Scientist: The target is an HTH LytTR-type domain-containing protein from Bacillota: MKVTFEMSDAYDEALVQIYANAMTDQIREIIQICSEETQGTLFGFKKEQLIPIQKEEMVRFFSLEKKTYCETESETLLIKEVLYKLEERFTHMIRISNSEMINPDFIKDLELSLAGTIKVNLKNGEQTYTSRRYMKEFKRRLGI

The starting design is a 63-residue minibinder: SPEAELARVEAELEALVAGFSPEQQRRYFDLTVDIFSDAADRGEDDPAAIAALLSELISKLRQ

In silico complex, binder last:
């Protein structure tokens, strides 16, 4: 990757533009750094409480009945944002279906199903499945 | 029927993979991802299509 830097009083703020023929993990990391500087802490909702959620606490995001939730190790919180926007913001998470993305740090192991999907066993004892459409990208993101 | 063929092929696959070694399990994993992910990108997810993909998978696993 080639990088140039030009400093001048003519620029009001820094701009990052990336020209590439494919999305790479390195490009995702650069985008994540830039996004973190402009976005605040994610808050989840439980009744009347707003609860801050750190990136390391995120086990998975999922959509159920047109609502989005974040599962942490201790609780499940309502998120006032749609899944694809959360995917753009939290690039450490891996999309596994139209309705779910998971934190790979919480994967215990993987199994194949007879339905031709990947079963994901999480460290918290829960389990989920990749959809067939997402299996190739999921495998690539894990480096396996 | 397509559903009956799917059930028959699924039973055949289950029997085939039951005794797989770690090396055979890895090949099974890699082939499944390649075959089924590519088919899903083409919208091939009806029972007849899935049965055909499982048959292709079984054939490759026996090679």
């Amino acid at each position: 990757m080639k990088v140039t830097f030009e400093m001048s009083d003519a620029y009001d703020e820094a701009l990052v533009q990336i020209y590439a023929n494919a999305m790479t993990d390195q490009i995702r990391e650069i985008i994540q750094i830039c996004s973190e500087e402009t976005q605040g802490t994610l808050f989840g909702f439980k009744k009347e409480q707003l609860i801050p959620i750190q990136k390391e606490e995120m086990v998975r995001f999922f959509s159920l009945e047109k609502k989005t939730y974040c599962e942490t190790e201790s609780e499940t919180l309502l998120i006032k944002e749609v899944l694809y926007k959360l995917e753009e913001r939290f690039t450490h998470m891996i999309r596994i279906s139209n309705s779910e993305m998971i934190n790979p740090d919480f994967i215990k192991d993987l199994e194949l199903s007879l339905a031709g999907t990947i079963k994901v066993n999480l460290k918290n004892g829960e389990q989920t499945y990749t959809s067939r459409r997402y299996m190739k990208e999921f495998k690539r993101r894990l480096g396996i | 029927s397509p559903e009956a063929e799917l059930a028959r092929v699924e039973a055949e696959l289950e029997a085939l993979v039951a005794g797989f070694s770690p090396e055979q399990q890895r090949r099974y994993f890699d082939l499944t991802v390649d075959i089924f992910s590519d088919a899903a990108d083409r919208g091939e997810d009806d029972p007849a299509a899935i049965a055909a993909l499982l048959s292709e998978l079984i054939s490759k696993l026996r090679q």

How does it sit?

Colleague: Every structure and outcome here is predicted by computation, and none is measured. The binder's second helix lies across target residues Leu112, Gly116 and Ile118 and a helix rich in positive charge, including Arg132, Lys136 and Lys139. Its first helix touches target Leu114. Residues numbered above 100 are the target's; the others we discuss are the binder's.

Scientist: Arg26 hydrogen-bonds to the Ile144 backbone but sits near the like-charged Lys139. What about methionine in place of Arg26?

Colleague: The predicted effect is negative, with no reliable placement of the binder. The hydrogen bond may outweigh the repulsion.

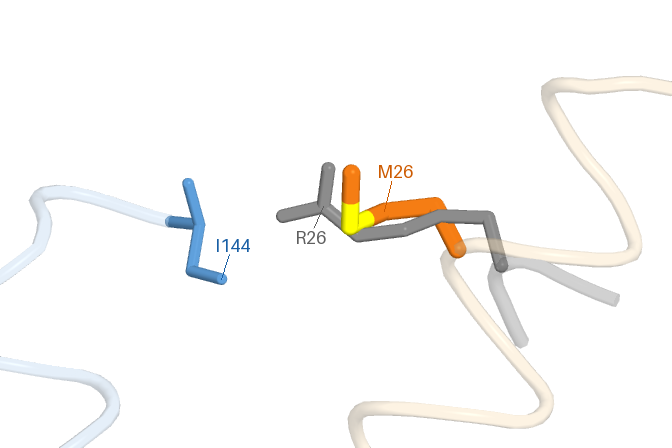
Methionine (orange) in place of Arg26 (gray), with target Ile144 (blue). These views use one predicted model apiece and draw its polar contacts as dashes; some don't hold up in repeat predictions, and the text doesn't count them.

Scientist: And serine in place of Tyr28, which rests against Leu112?

Colleague: It comes out far behind in the prediction, without a dependable pose. Serine is probably too small and polar to cover that leucine.

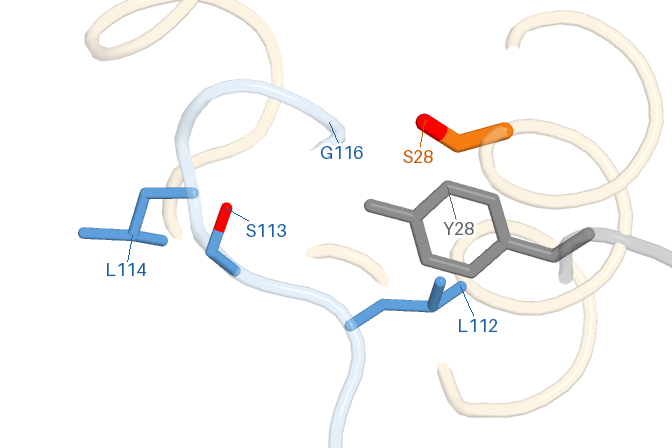
Serine in place of Tyr28, with target Leu112 and Leu114.

Scientist: Val33 nestles among Met135, Lys136 and Lys139. What about arginine in place of Val33, plus valine in place of Arg26?

Colleague: The predicted effect is strongly negative, and the pose is uncertain. Arginine may repel the lysines, though either mutation could be responsible.

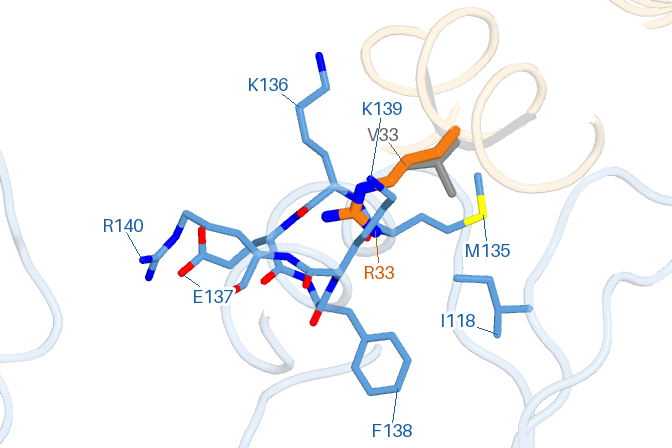
Arginine in place of Val33, overlaid on the earlier pose, with target Met135, Lys136 and Lys139.

Scientist: Ser37 touches Lys136 and hydrogen-bonds to the Arg132 backbone, while Ile50, on helix three, touches Arg132. Suppose we have glutamate in place of Ser37 and tyrosine in place of Ile50?

Colleague: That pair falls far behind in the prediction, with no clear docking. Either larger side chain might crowd Arg132.

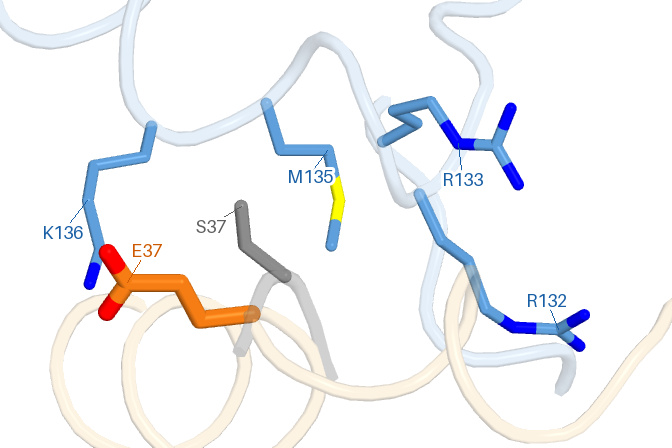
Glutamate in place of Ser37, overlaid on the earlier pose, with target Arg132 and Lys136.

Scientist: Back at the Leu112 contact, how does isoleucine in place of Tyr28 fare?

Colleague: About level in the prediction, so the start remains the incumbent. Isoleucine makes no steady contact, and the binder shifts. Phe29 and Thr32 lose contacts, perhaps offset by gains on helix one: Glu10 reaches Ala115 and Arg132, and Glu14 hydrogen-bonds to Ser113.

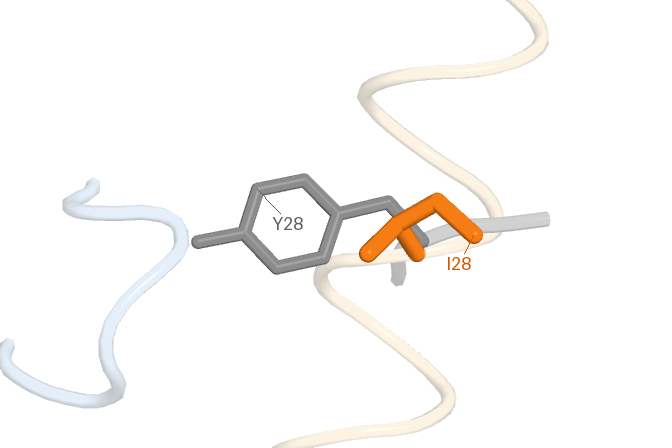
Isoleucine in place of Tyr28, with the old binder overlaid on the new pose.

Scientist: What about tyrosine in place of Arg26, by Ile144, with leucine in place of Val33, by Met135?

Colleague: The predicted effect is sharply negative, leaving no trustworthy pose. Losing arginine's hydrogen bond or crowding valine's niche could each explain it.

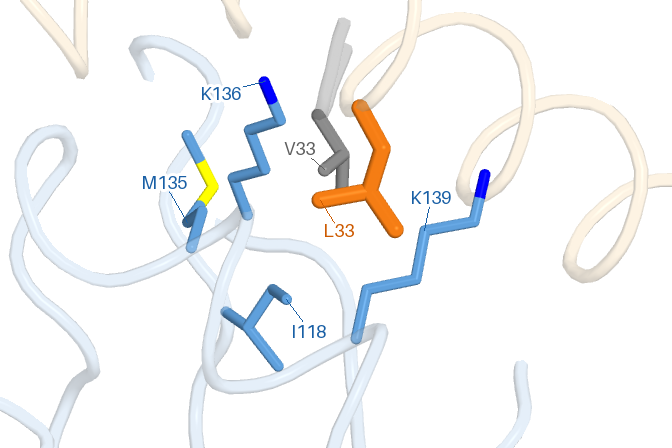
Leucine in place of Val33, with target Ile118, Met135, Lys136 and Lys139.

Scientist: Phe29 contacts Leu112, Ile118, Lys139 and Ile144, whereas Leu54, on helix three, only grazes Leu114. How about leucine in place of Phe29 and valine in place of Leu54?

Colleague: Far behind in the prediction, with the placement unresolved. Leucine may not span the ring's patch, but this round doesn't separate the mutations.

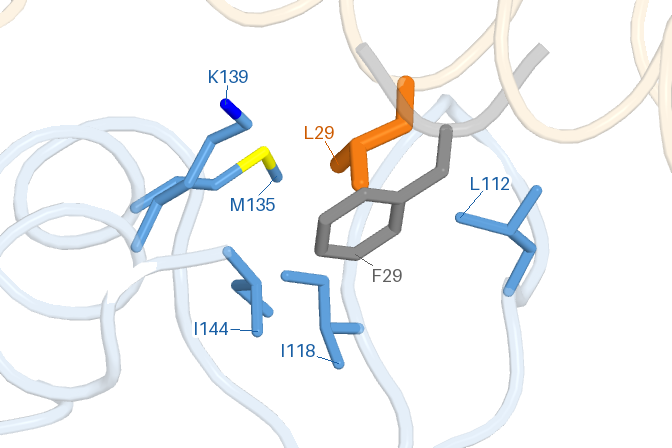
Leucine in place of Phe29, with target Leu112, Ile118, Lys139 and Ile144.

Scientist: Phe36 lies against Gly116 and Arg132. What does histidine in place of Phe36 do?

Colleague: Its predicted effect is negative, and no convincing pose emerges. A polar ring may suit this spot less well.

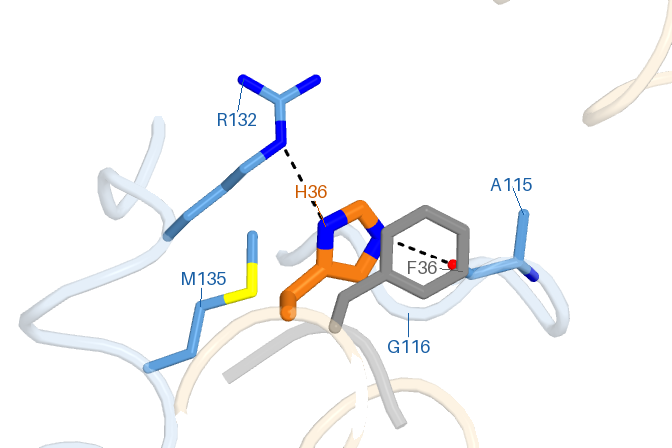
Histidine in place of Phe36, with target Gly116 and Arg132.

Scientist: And tyrosine in place of Ala40, which sits against Arg132 and Arg133?

Colleague: That lands far behind in the prediction, without a settled pose. There is probably too little room for a ring.

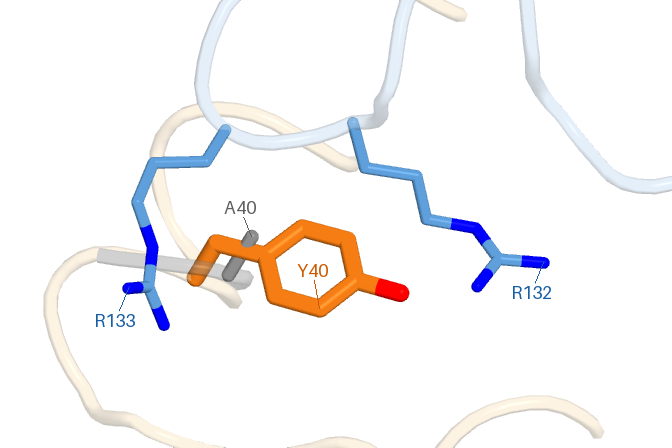
Tyrosine in place of Ala40, overlaid on the earlier pose, with target Arg132 and Arg133.

Scientist: What about arginine in place of Phe36, beside Gly116 and Arg132?

Colleague: The predicted effect is strongly negative, and the docking is uncertain. A positive charge next to Arg132 is plausibly repelled.

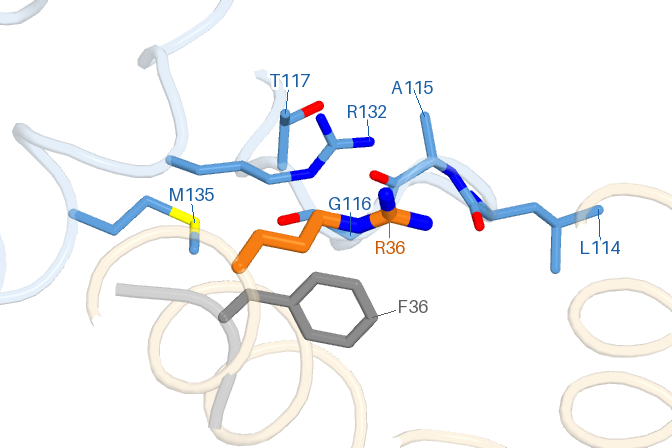
Arginine in place of Phe36, overlaid on the earlier pose, with target Gly116 and Arg132.

Scientist: And methionine in place of Phe36, at that same spot?

Colleague: It comes out ahead in the prediction and becomes the incumbent. Methionine keeps both contacts. Nonpolar like phenylalanine but more flexible, it may fit them more comfortably.

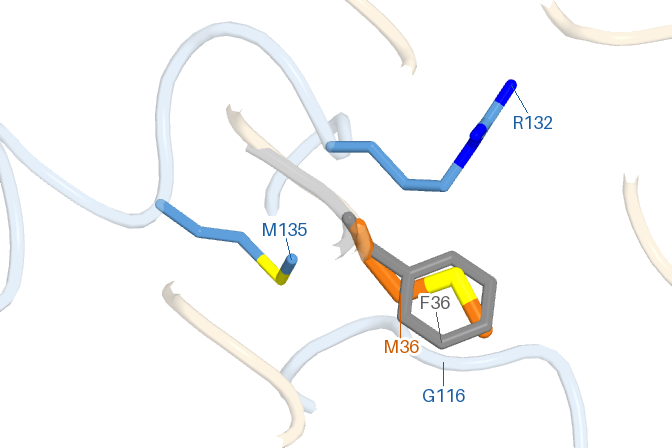
Methionine in place of Phe36, with target Gly116, Arg132 and Met135.

Scientist: Here Ser37 bonds to the Arg132 backbone, and Ala40 touches Arg132 and Arg133, with a backbone hydrogen bond to the latter. What about lysine in place of Ser37 and glutamate in place of Ala40?

Colleague: The prediction puts that far behind the incumbent, with no reliable pose. Long, charged side chains may not fit here, though neither mutation is tested alone.

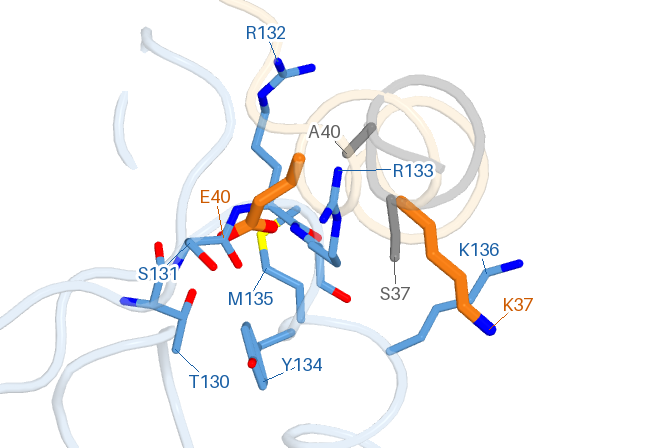
Lysine in place of Ser37 and glutamate in place of Ala40, overlaid on the earlier pose, with target Arg132, Arg133 and Lys136.

Scientist: Glu10 just brushes Leu114 and Ala115, and Tyr28 still meets Leu112. How about glutamine in place of Glu10 with tryptophan in place of Tyr28?

Colleague: The predicted effect is positive, and both carry forward. Gln10 settles against Leu114, Trp28 keeps Leu112, and Met36 gains Met135. A broader ring or an uncharged side chain could cover those leucines better, so the credit stays unassigned.

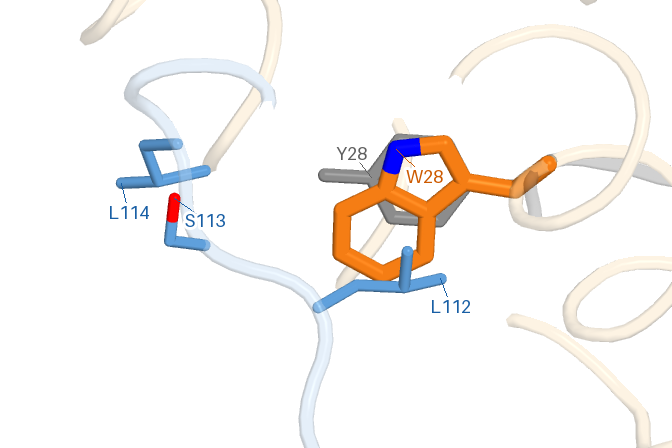
Tryptophan in place of Tyr28, with target Leu112, Ser113 and Leu114.

Scientist: Ala39, on helix two, has no consistent target contact. What happens with glycine in place of Ala39?

Colleague: It moves ahead in the prediction and is kept. Glycine only skims Arg132, but that arginine gains backbone hydrogen bonds with Met36 and Glu44 and a salt bridge with Asp45, while Met36 loses Met135. Glycine may let the following loop approach more closely.

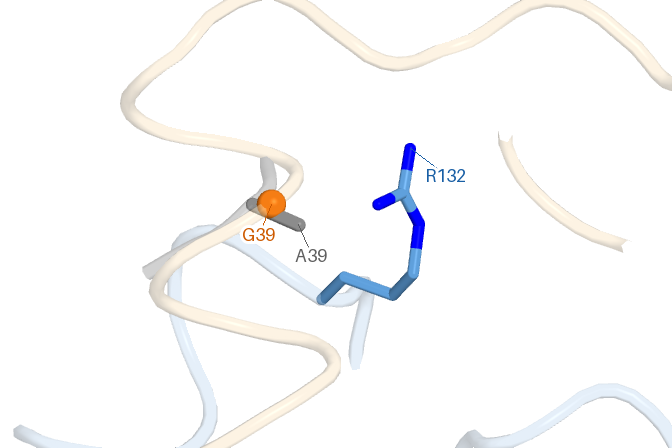
Glycine in place of Ala39, with target Arg132.

Scientist: Consider aspartate in place of Glu44, that loop partner of Arg132, and isoleucine in place of Phe29, which spans the patch around Ile118.

Colleague: The predicted effect is heavily negative. Asp44 adds a salt bridge to Arg132, but Ile29 retains only Leu112, Met36 loses its hydrogen bond, and Ser37 loses its contacts. The missing ring is the likelier cause, though it isn't isolated.

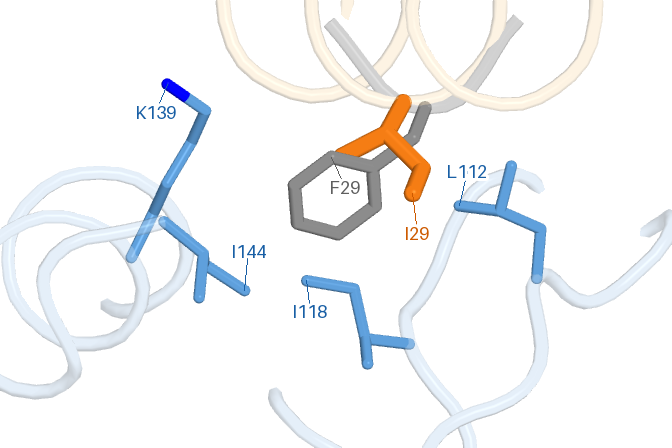
Isoleucine in place of Phe29, with target Leu112, Ile118, Lys139 and Ile144.

Scientist: Leu53, on helix three, hardly reaches Arg132. What about glutamine in place of Leu53?

Colleague: The predicted effect is about neutral, so the incumbent stays. Gln53 hydrogen-bonds to Arg132 and Met36 regains Met135, but Ser37 loses its bond to Arg132. These changes may cancel.

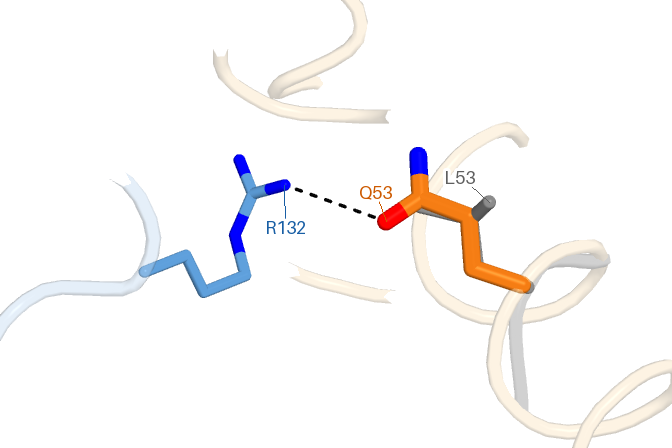
Glutamine in place of Leu53, with target Arg132.

Scientist: And phenylalanine in place of Val33, among Met135, Lys136 and Lys139?

Colleague: It comes out far behind in the prediction. The ring reaches Ile118 and Phe138 but leaves Lys136. Despite other gains, Phe29 loses Ile118 and Gln10 loses Leu114, suggesting that the bulk disturbs the surrounding fit.

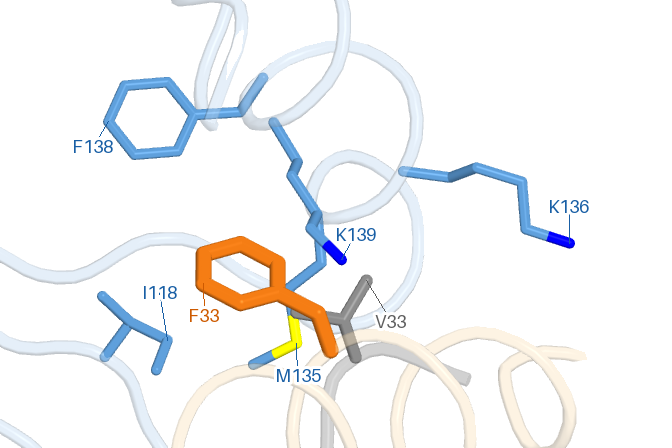
Phenylalanine in place of Val33, with target Ile118, Met135, Lys136, Phe138 and Lys139.

Scientist: Which design is best overall?

Colleague: The one carrying Gln10, Trp28, Met36 and Gly39, far ahead of the start in the prediction and with a confidently modelled interface: SPEAELARVQAELEALVAGFSPEQQRRWFDLTVDIMSDGADRGEDDPAAIAALLSELISKLRQ

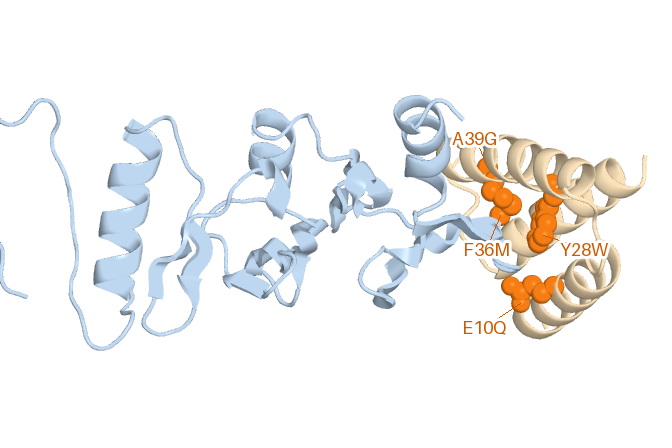
The final complex, with the target pale blue, the binder pale orange and the changed side chains as orange spheres.

Scientist: So what does this target want from a binder?

Colleague: The predictions favor a largely nonpolar face on helix two: a large aromatic at 28 over Leu112, phenylalanine at 29 reaching Ile118, compact valine at 33, and flexible methionine at 36. Gln10, Leu13 and Glu14 cover Leu114. Around that core, Arg26 bonds to the Ile144 backbone, while Asp30, Asp38 and Asp45 pair with Lys139, Lys136 and Arg132, respectively. Small residues at 37, 39 and 40 appear to allow a close approach to Arg132.

The predictions disfavor methionine at 26, serine at 28, histidine or arginine at 36, and large rings at 33 or 40. Removing the ring at 29 or enlarging 37 also looks costly, although that evidence comes only from paired mutations.